The starting design was a nanobody (VHH) directed at a GRAM domain-containing protein from Eubacteriales, possibly a single domain of that protein. All structures and binding effects described here came from computation rather than measurement.

Target sequence: MKDAFIASLFHEGVLGGAIYLQSDKVLYRTNKSQLERKYRNLEMPYYRIKRVETGWAFCFPTVTLVMKGGPSYKFIIFNRRRFLTRFQTLKHPPY

Starting design: QVQLVESGGGLVQPGRSLRLSCAASGYSIGDFLVAWYRQAPGKQRELVASILGDDIIRYADSVKGRFTISRDNGKNTVYLQMNSLKPEDTAVYYCNVRLLDYWGQGTQVTVSS

Residues are numbered sequentially along each chain, not by an antibody scheme. The binder sat across a strand, a helix and the C-terminal loop of the target. In CDR1, Y27 hydrogen-bonded to target T54, D31 formed a salt bridge with target R81, and F32 rested against target L84. The backbones of binder D31 and L33 bonded to target Q88, which L52 of CDR2 also touched. In CDR3, L99 lay among target V52, F87, Q88 and K91. Binder R58 and R98 reached target P94 and H92, respectively.

Each design was made from, and compared with, the best design so far, called the parent sequence.

## Design 1

Variant D31->F/L33->Q/L100->S had a predicted affinity far above that of the starting design. In CDR1, F31 gave up the salt bridge but lay against target T54, R80, R81 and L84, whose nonpolar portions can accommodate an aromatic ring. Q33 kept the backbone bond to target Q88, and S100 in CDR3 settled against target R51. Binder Y27 moved its hydrogen bonding from target T54 to the V52 backbone. This comparison could not divide the credit among the changes, and all three were carried forward.

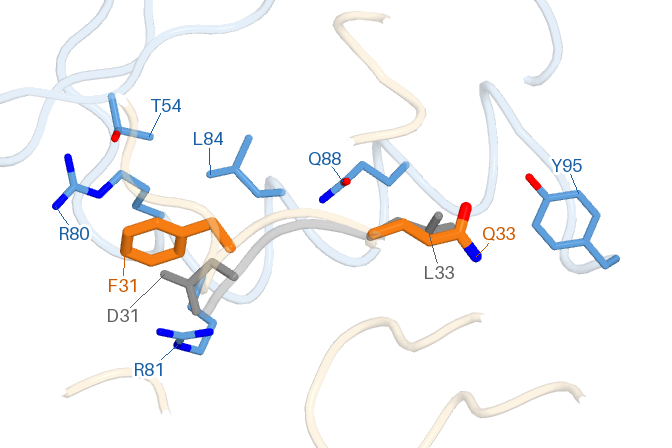
D31->F and L33->Q near target T54, R80, R81, L84, Q88 and Y95, with old side chains gray, new ones orange and target residues blue. In every panel, a dashed line is a polar contact in that particular model; the description keeps to bonds found in a majority of the models.

## Design 2

With R58->Q, the modelled grip on the target tightened. Both residues at this CDR2 position touched target Y95 and bonded to its backbone, but glutamine also lay against target P94. The shorter, neutral side chain probably fitted this loop better, although binder Y37 lost a hydrogen bond to target Y95. This design became the parent sequence.

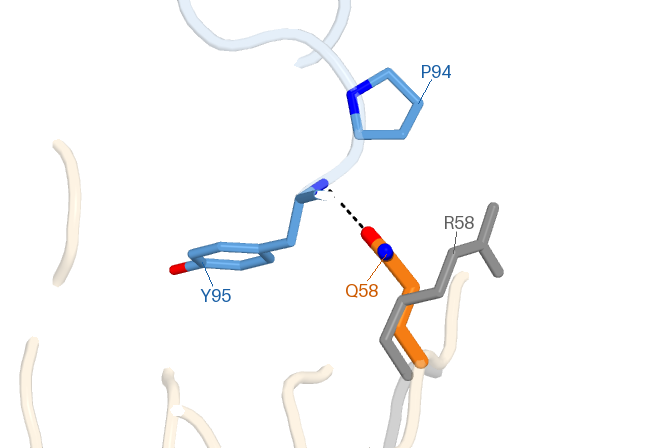
R58->Q beside target P94 and Y95.

## Design 3

The G30->Q variant's computed affinity was about the same as that of the parent sequence. Glycine in CDR1 had bonded to target R81 through its backbone, and glutamine also bonded to R81. One polar contact apparently substituted for another, and G30 was retained.

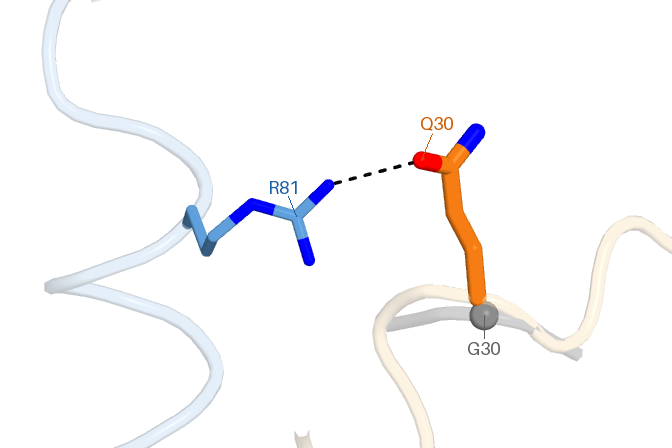
G30->Q beside target R81.

## Design 4

Variant S28->R/L52->E/L99->I showed a large decrease in predicted affinity. In the parent sequence, S28 grazed target T54, L52 touched target Q88, and L99 nestled between the target's strand and helix. The variant could not be placed reliably, so the loss could not be traced to a particular contact or change. None was kept.

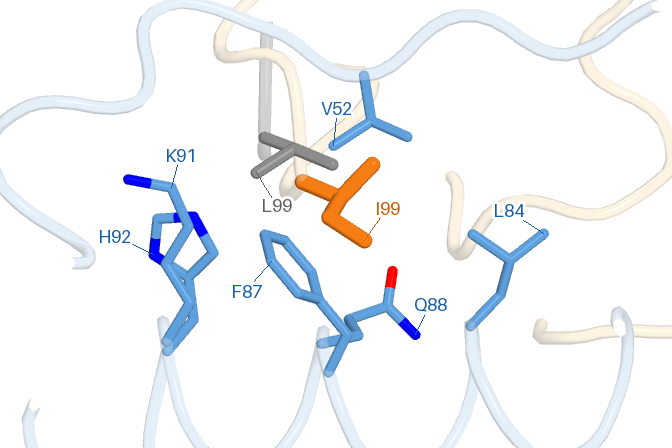
L99->I with target V52, L84, F87, Q88, K91 and H92.

## Design 5

The predicted grip of the F31->D/Q33->E/I57->T variant loosened greatly. D31 restored the salt bridge with target R81 but gave up the ring's broad contact surface. E33 kept the backbone bond to target Q88, and CDR2 position 57 had no lasting contact with either side chain. Lost packing was a plausible cause, though the changes were not separated, and all were discarded.

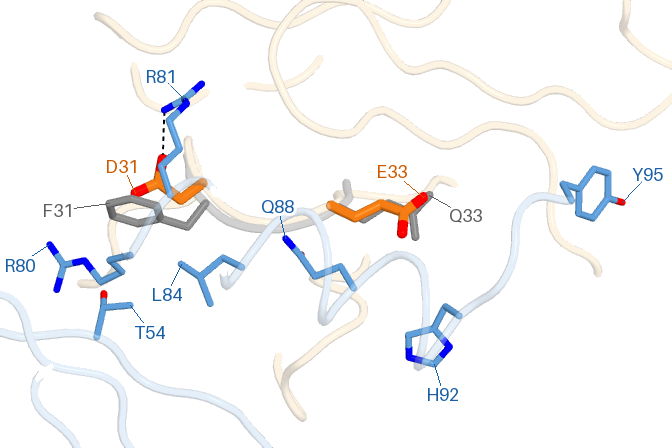
F31->D and Q33->E with target T54, R80, R81, L84, Q88, H92 and Y95.

## Design 6

The L52->Y variant was expected to bind far more weakly than the parent sequence. Leucine in CDR2 had rested against target Q88, whereas the tyrosine variant had no dependable binding position. The larger, rigid ring may have fitted poorly against the helix. L52 stayed.

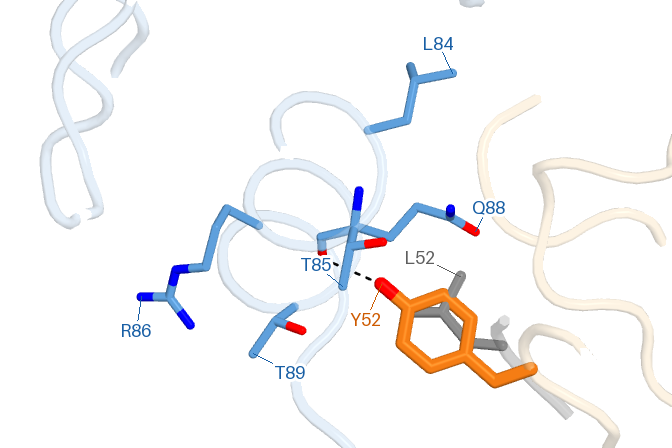
L52->Y near target L84, T85, R86, Q88 and T89.

## Design 7

The change R98->W sharply reduced predicted affinity and was not kept. This CDR3 arginine had touched target H92 and Y95 and hydrogen-bonded to the backbone of target P93. Tryptophan kept only the H92 contact, suggesting that the loop was better served by a long, flexible hydrogen-bond donor.

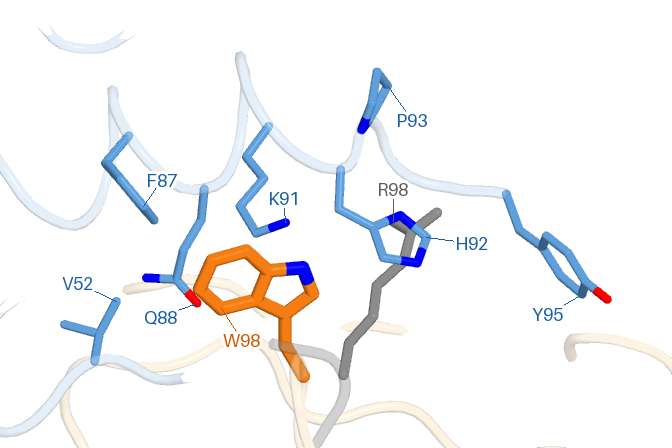
R98->W with target Q88, K91, H92, P93 and Y95.

## Design 8

With L99->S, the modelled grip neither tightened nor loosened appreciably. Serine gave up leucine's packing against target V52, F87, Q88, K91 and H92, but hydrogen-bonded to Q88. Binder Y37 also gained a bond to target Y95, and binder S100 one to the target V52 backbone. These gains may have offset the loss. The parent sequence was unchanged.

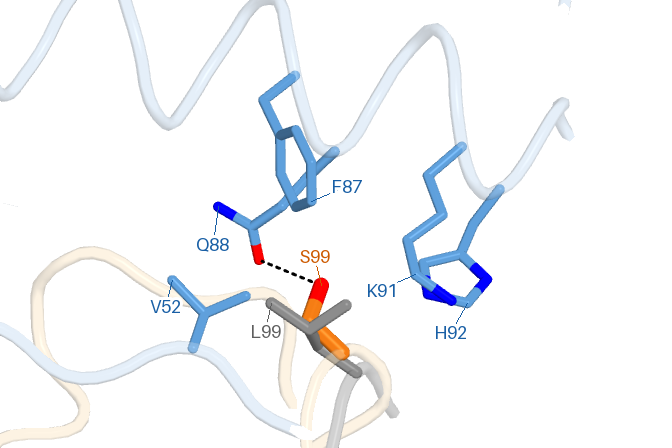
L99->S among target V52, F87, Q88, K91 and H92.

## Design 9

The Q33->L variant's computed affinity was far lower than that of the parent sequence. Both residues made the same backbone bond to target Q88, so the contacts did not explain the difference. This reversal did isolate one change from the first design, indicating that glutamine mattered here. Q33 was retained.

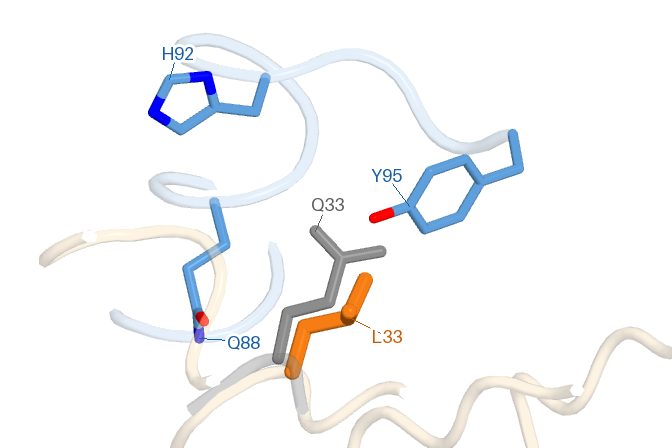
Q33->L near target Q88, H92 and Y95.

## Design 10

Variant S28->F roughly matched the parent sequence in predicted affinity. The CDR1 serine had only brushed target T54, and phenylalanine found no steady contact. The ring apparently had nothing to bury itself against, and it was not adopted.

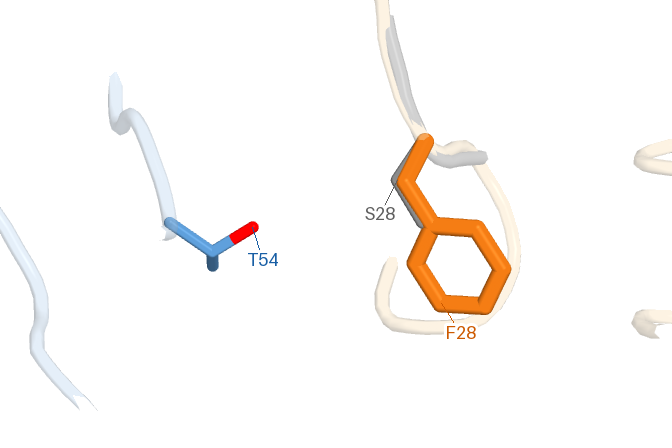
S28->F near target T54.

## Design 11

The modelled grip of the Y102->V variant loosened greatly. The CDR3 tyrosine had only grazed target R51, and valine made no lasting contact. However, binder Y27 lost its bond to target V52, and binder F32 lost contact with target L84 and Q88. Y102 may therefore have helped position CDR1, and it was kept.

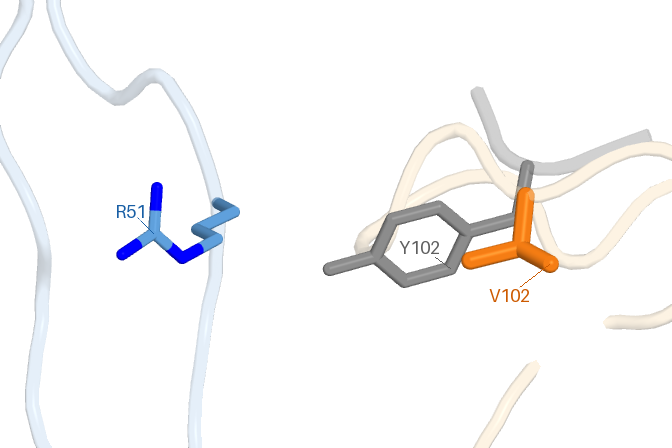
Y102->V near target R51.

## Design 12

The G30->D variant was predicted to bind far more weakly than the parent sequence. Aspartate formed a salt bridge with target R81, but binder F31, F32 and S50 lost contact with target T54, Q88 and Y95, respectively. Since glutamine had been tolerated here, the likely problem was the short, charged side chain displacing the loop. G30 remained.

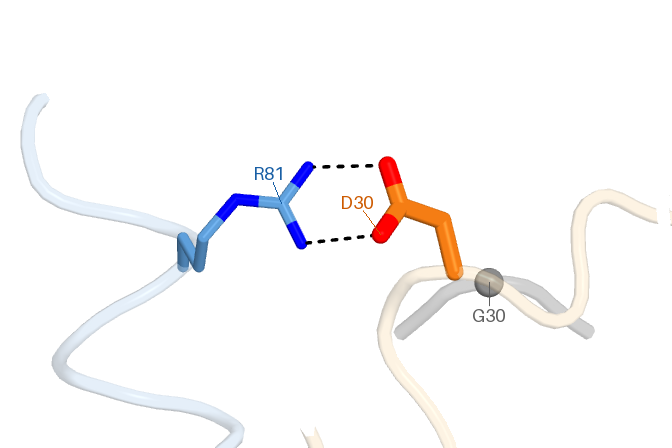
G30->D beside target R81.

## Design 13

Variant L99->V showed increased predicted affinity. Valine kept leucine's contacts with target V52, F87, Q88, K91 and H92. Binder Y37 and S100 gained the same hydrogen bonds seen with serine at position 99, and binder Y102 closed against target R51. A smaller side chain seemingly let the binder seat more closely, while valine, unlike serine, preserved the packing. This design became the parent sequence.

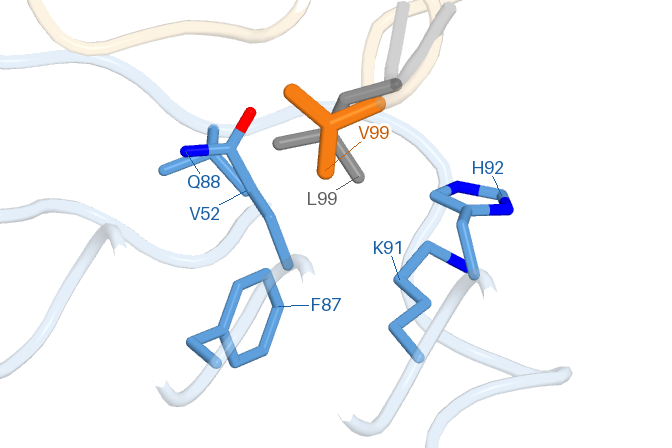
L99->V among target V52, F87, Q88, K91 and H92.

## Design 14

With F31->G, the predicted grip loosened greatly. Phenylalanine had covered target T54, R80, R81 and L84, and without it the binder had no reliable placement. Removing the ring probably cost both buried surface and loop rigidity. F31 was retained.

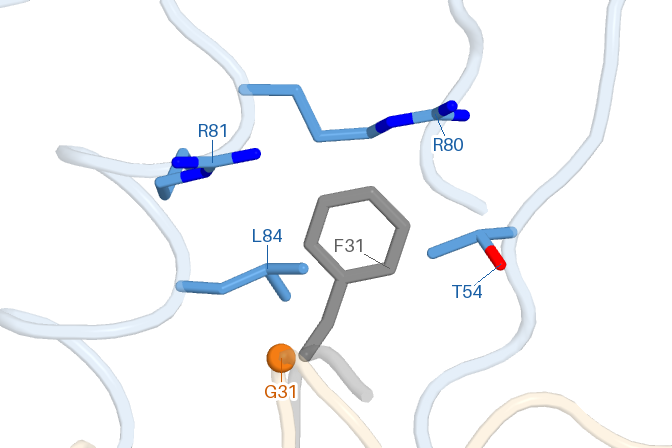
F31->G with target T54, R80, R81 and L84.

## Design 15

The S28->G/F32->Q/Y102->F variant's computed affinity fell far below that of the parent sequence. The original residues had grazed target T54 (S28), spanned target V52, T54, L84 and Q88 (F32), and touched target R51 (Y102). The variant's position on the target was uncertain. Losing the F32 ring was a plausible but unisolated cause, and no change was kept.

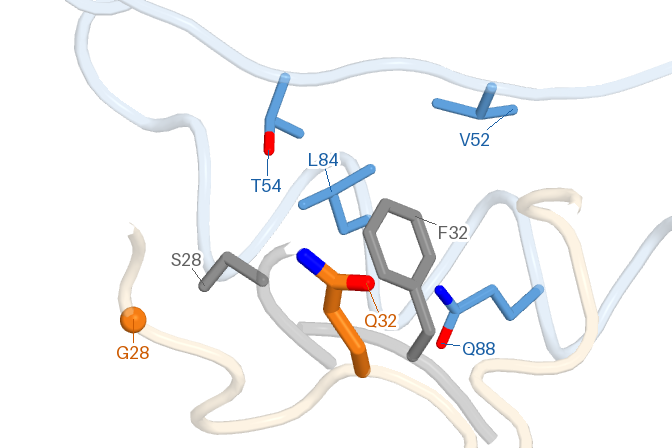
F32->Q and S28->G with target V52, T54, L84 and Q88.

## Design 16

The change Y27->W brought a large decrease in predicted affinity. Tyrosine had hydrogen-bonded to the target V52 backbone, whereas tryptophan made no stable contact. Binder F31 also lost target T54, and framework residues Y37 and L47 lost target Y95. The tyrosine hydroxyl probably helped anchor the binder to the strand, and Y27 stayed.

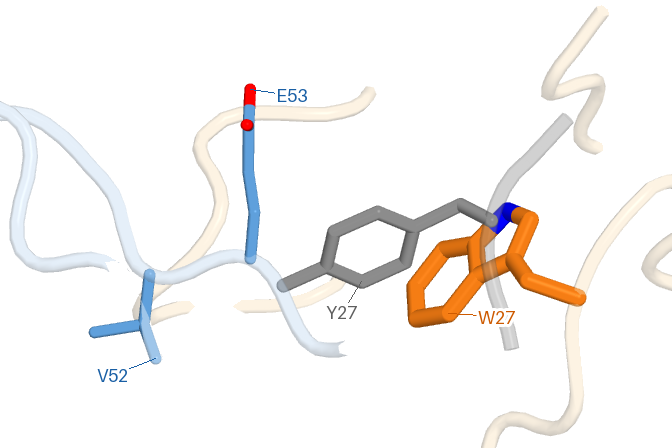
Y27->W near target V52 and E53.

## Design 17

The modelled grip of the F32->G variant was much looser. Phenylalanine had bridged target V52 and T54 on the strand and L84 and Q88 on the helix. Glycine offered no side chain to fill this space, and no trustworthy binding arrangement emerged. This single change supported a central role for F32, which was retained.

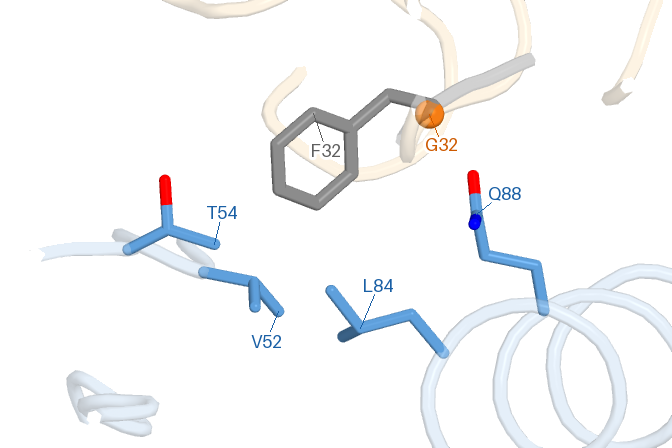
F32->G with target V52, T54, L84 and Q88, the variant laid onto the earlier design's pose.

## Design 18

The L52->Y variant, now made with V99 present, was again expected to bind far more weakly than the parent sequence. Leucine had touched target Q88, and the tyrosine variant once more could not be placed with confidence. The ring appeared ill-suited in both backgrounds, so L52 remained.

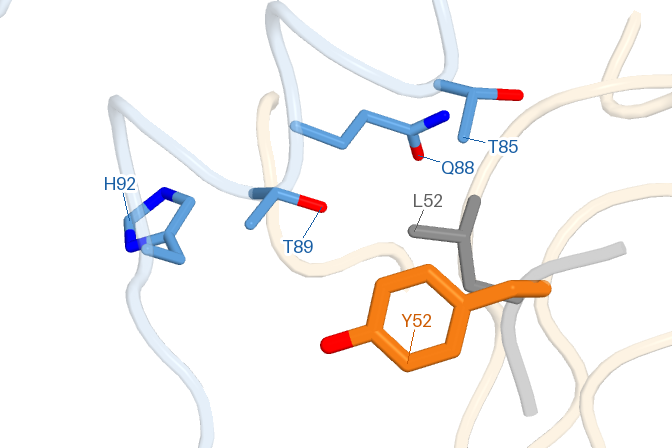
L52->Y near target T85, Q88, T89 and H92.

## Design 19

Variant S28->L/L52->H/S100->W had a much lower predicted affinity and adopted a different pose. Position 28 moved from target T54 to Q88 and H92. Position 52 left target Q88 for R51 and V52, while position 100 left those strand residues for target R81, L84 and Q88. The new contacts evidently did not make up for the original arrangement. No single change could be blamed, and none was carried forward.

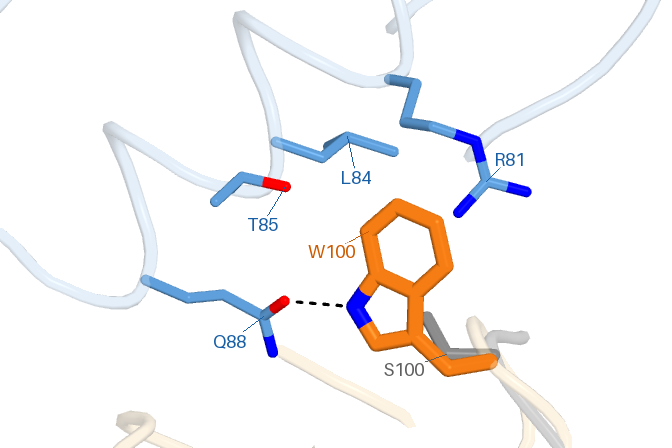
S100->W with target R81, L84, T85 and Q88, the old binder laid onto the new pose.

## The final design and the target's preferences

The best design overall was design 13, carrying D31->F/L33->Q/R58->Q/L99->V/L100->S. Its interface was modelled with confidence, and its predicted binding was far stronger than that of the starting design.

Final design: QVQLVESGGGLVQPGRSLRLSCAASGYSIGFFQVAWYRQAPGKQRELVASILGDDIIQYADSVKGRFTISRDNGKNTVYLQMNSLKPEDTAVYYCNVRVSDYWGQGTQVTVSS

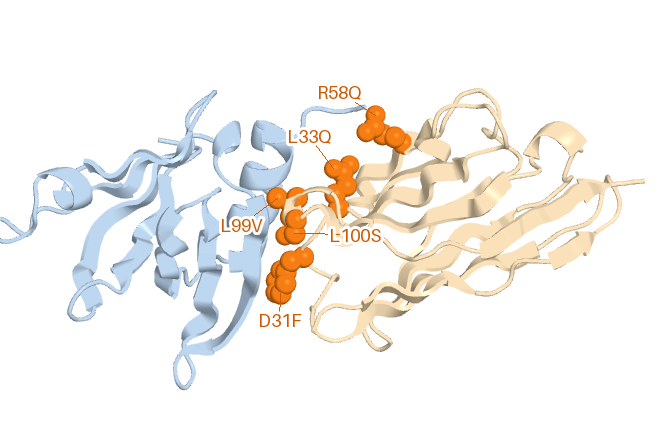
The whole final complex, with the target pale blue, the binder pale orange and side chains that differ from the start as orange spheres.

The predictions favored aromatic rings at binder positions 31 and 32, covering the target's strand and helix around T54 and L84, and a compact hydrophobic valine at position 99, between target V52 and F87. Around this core they favored binder Y27 bonding to the strand backbone, L52 against target Q88, and the polar side chains of Q58 and R98 engaging the target loop from H92 to Y95. Binder Q33 and Y102 also mattered more than their direct contacts suggested. S100 lay against target R51 but was never tested alone, and position 28 offered no evident gain.

The predictions disfavored removing either phenylalanine ring, placing tryptophan at binder position 27 or 98, and placing tyrosine at 52. They also argued against trading packing for charge pairing, since both variants that introduced an aspartate beside target R81 formed a salt bridge yet were computed to bind far more weakly.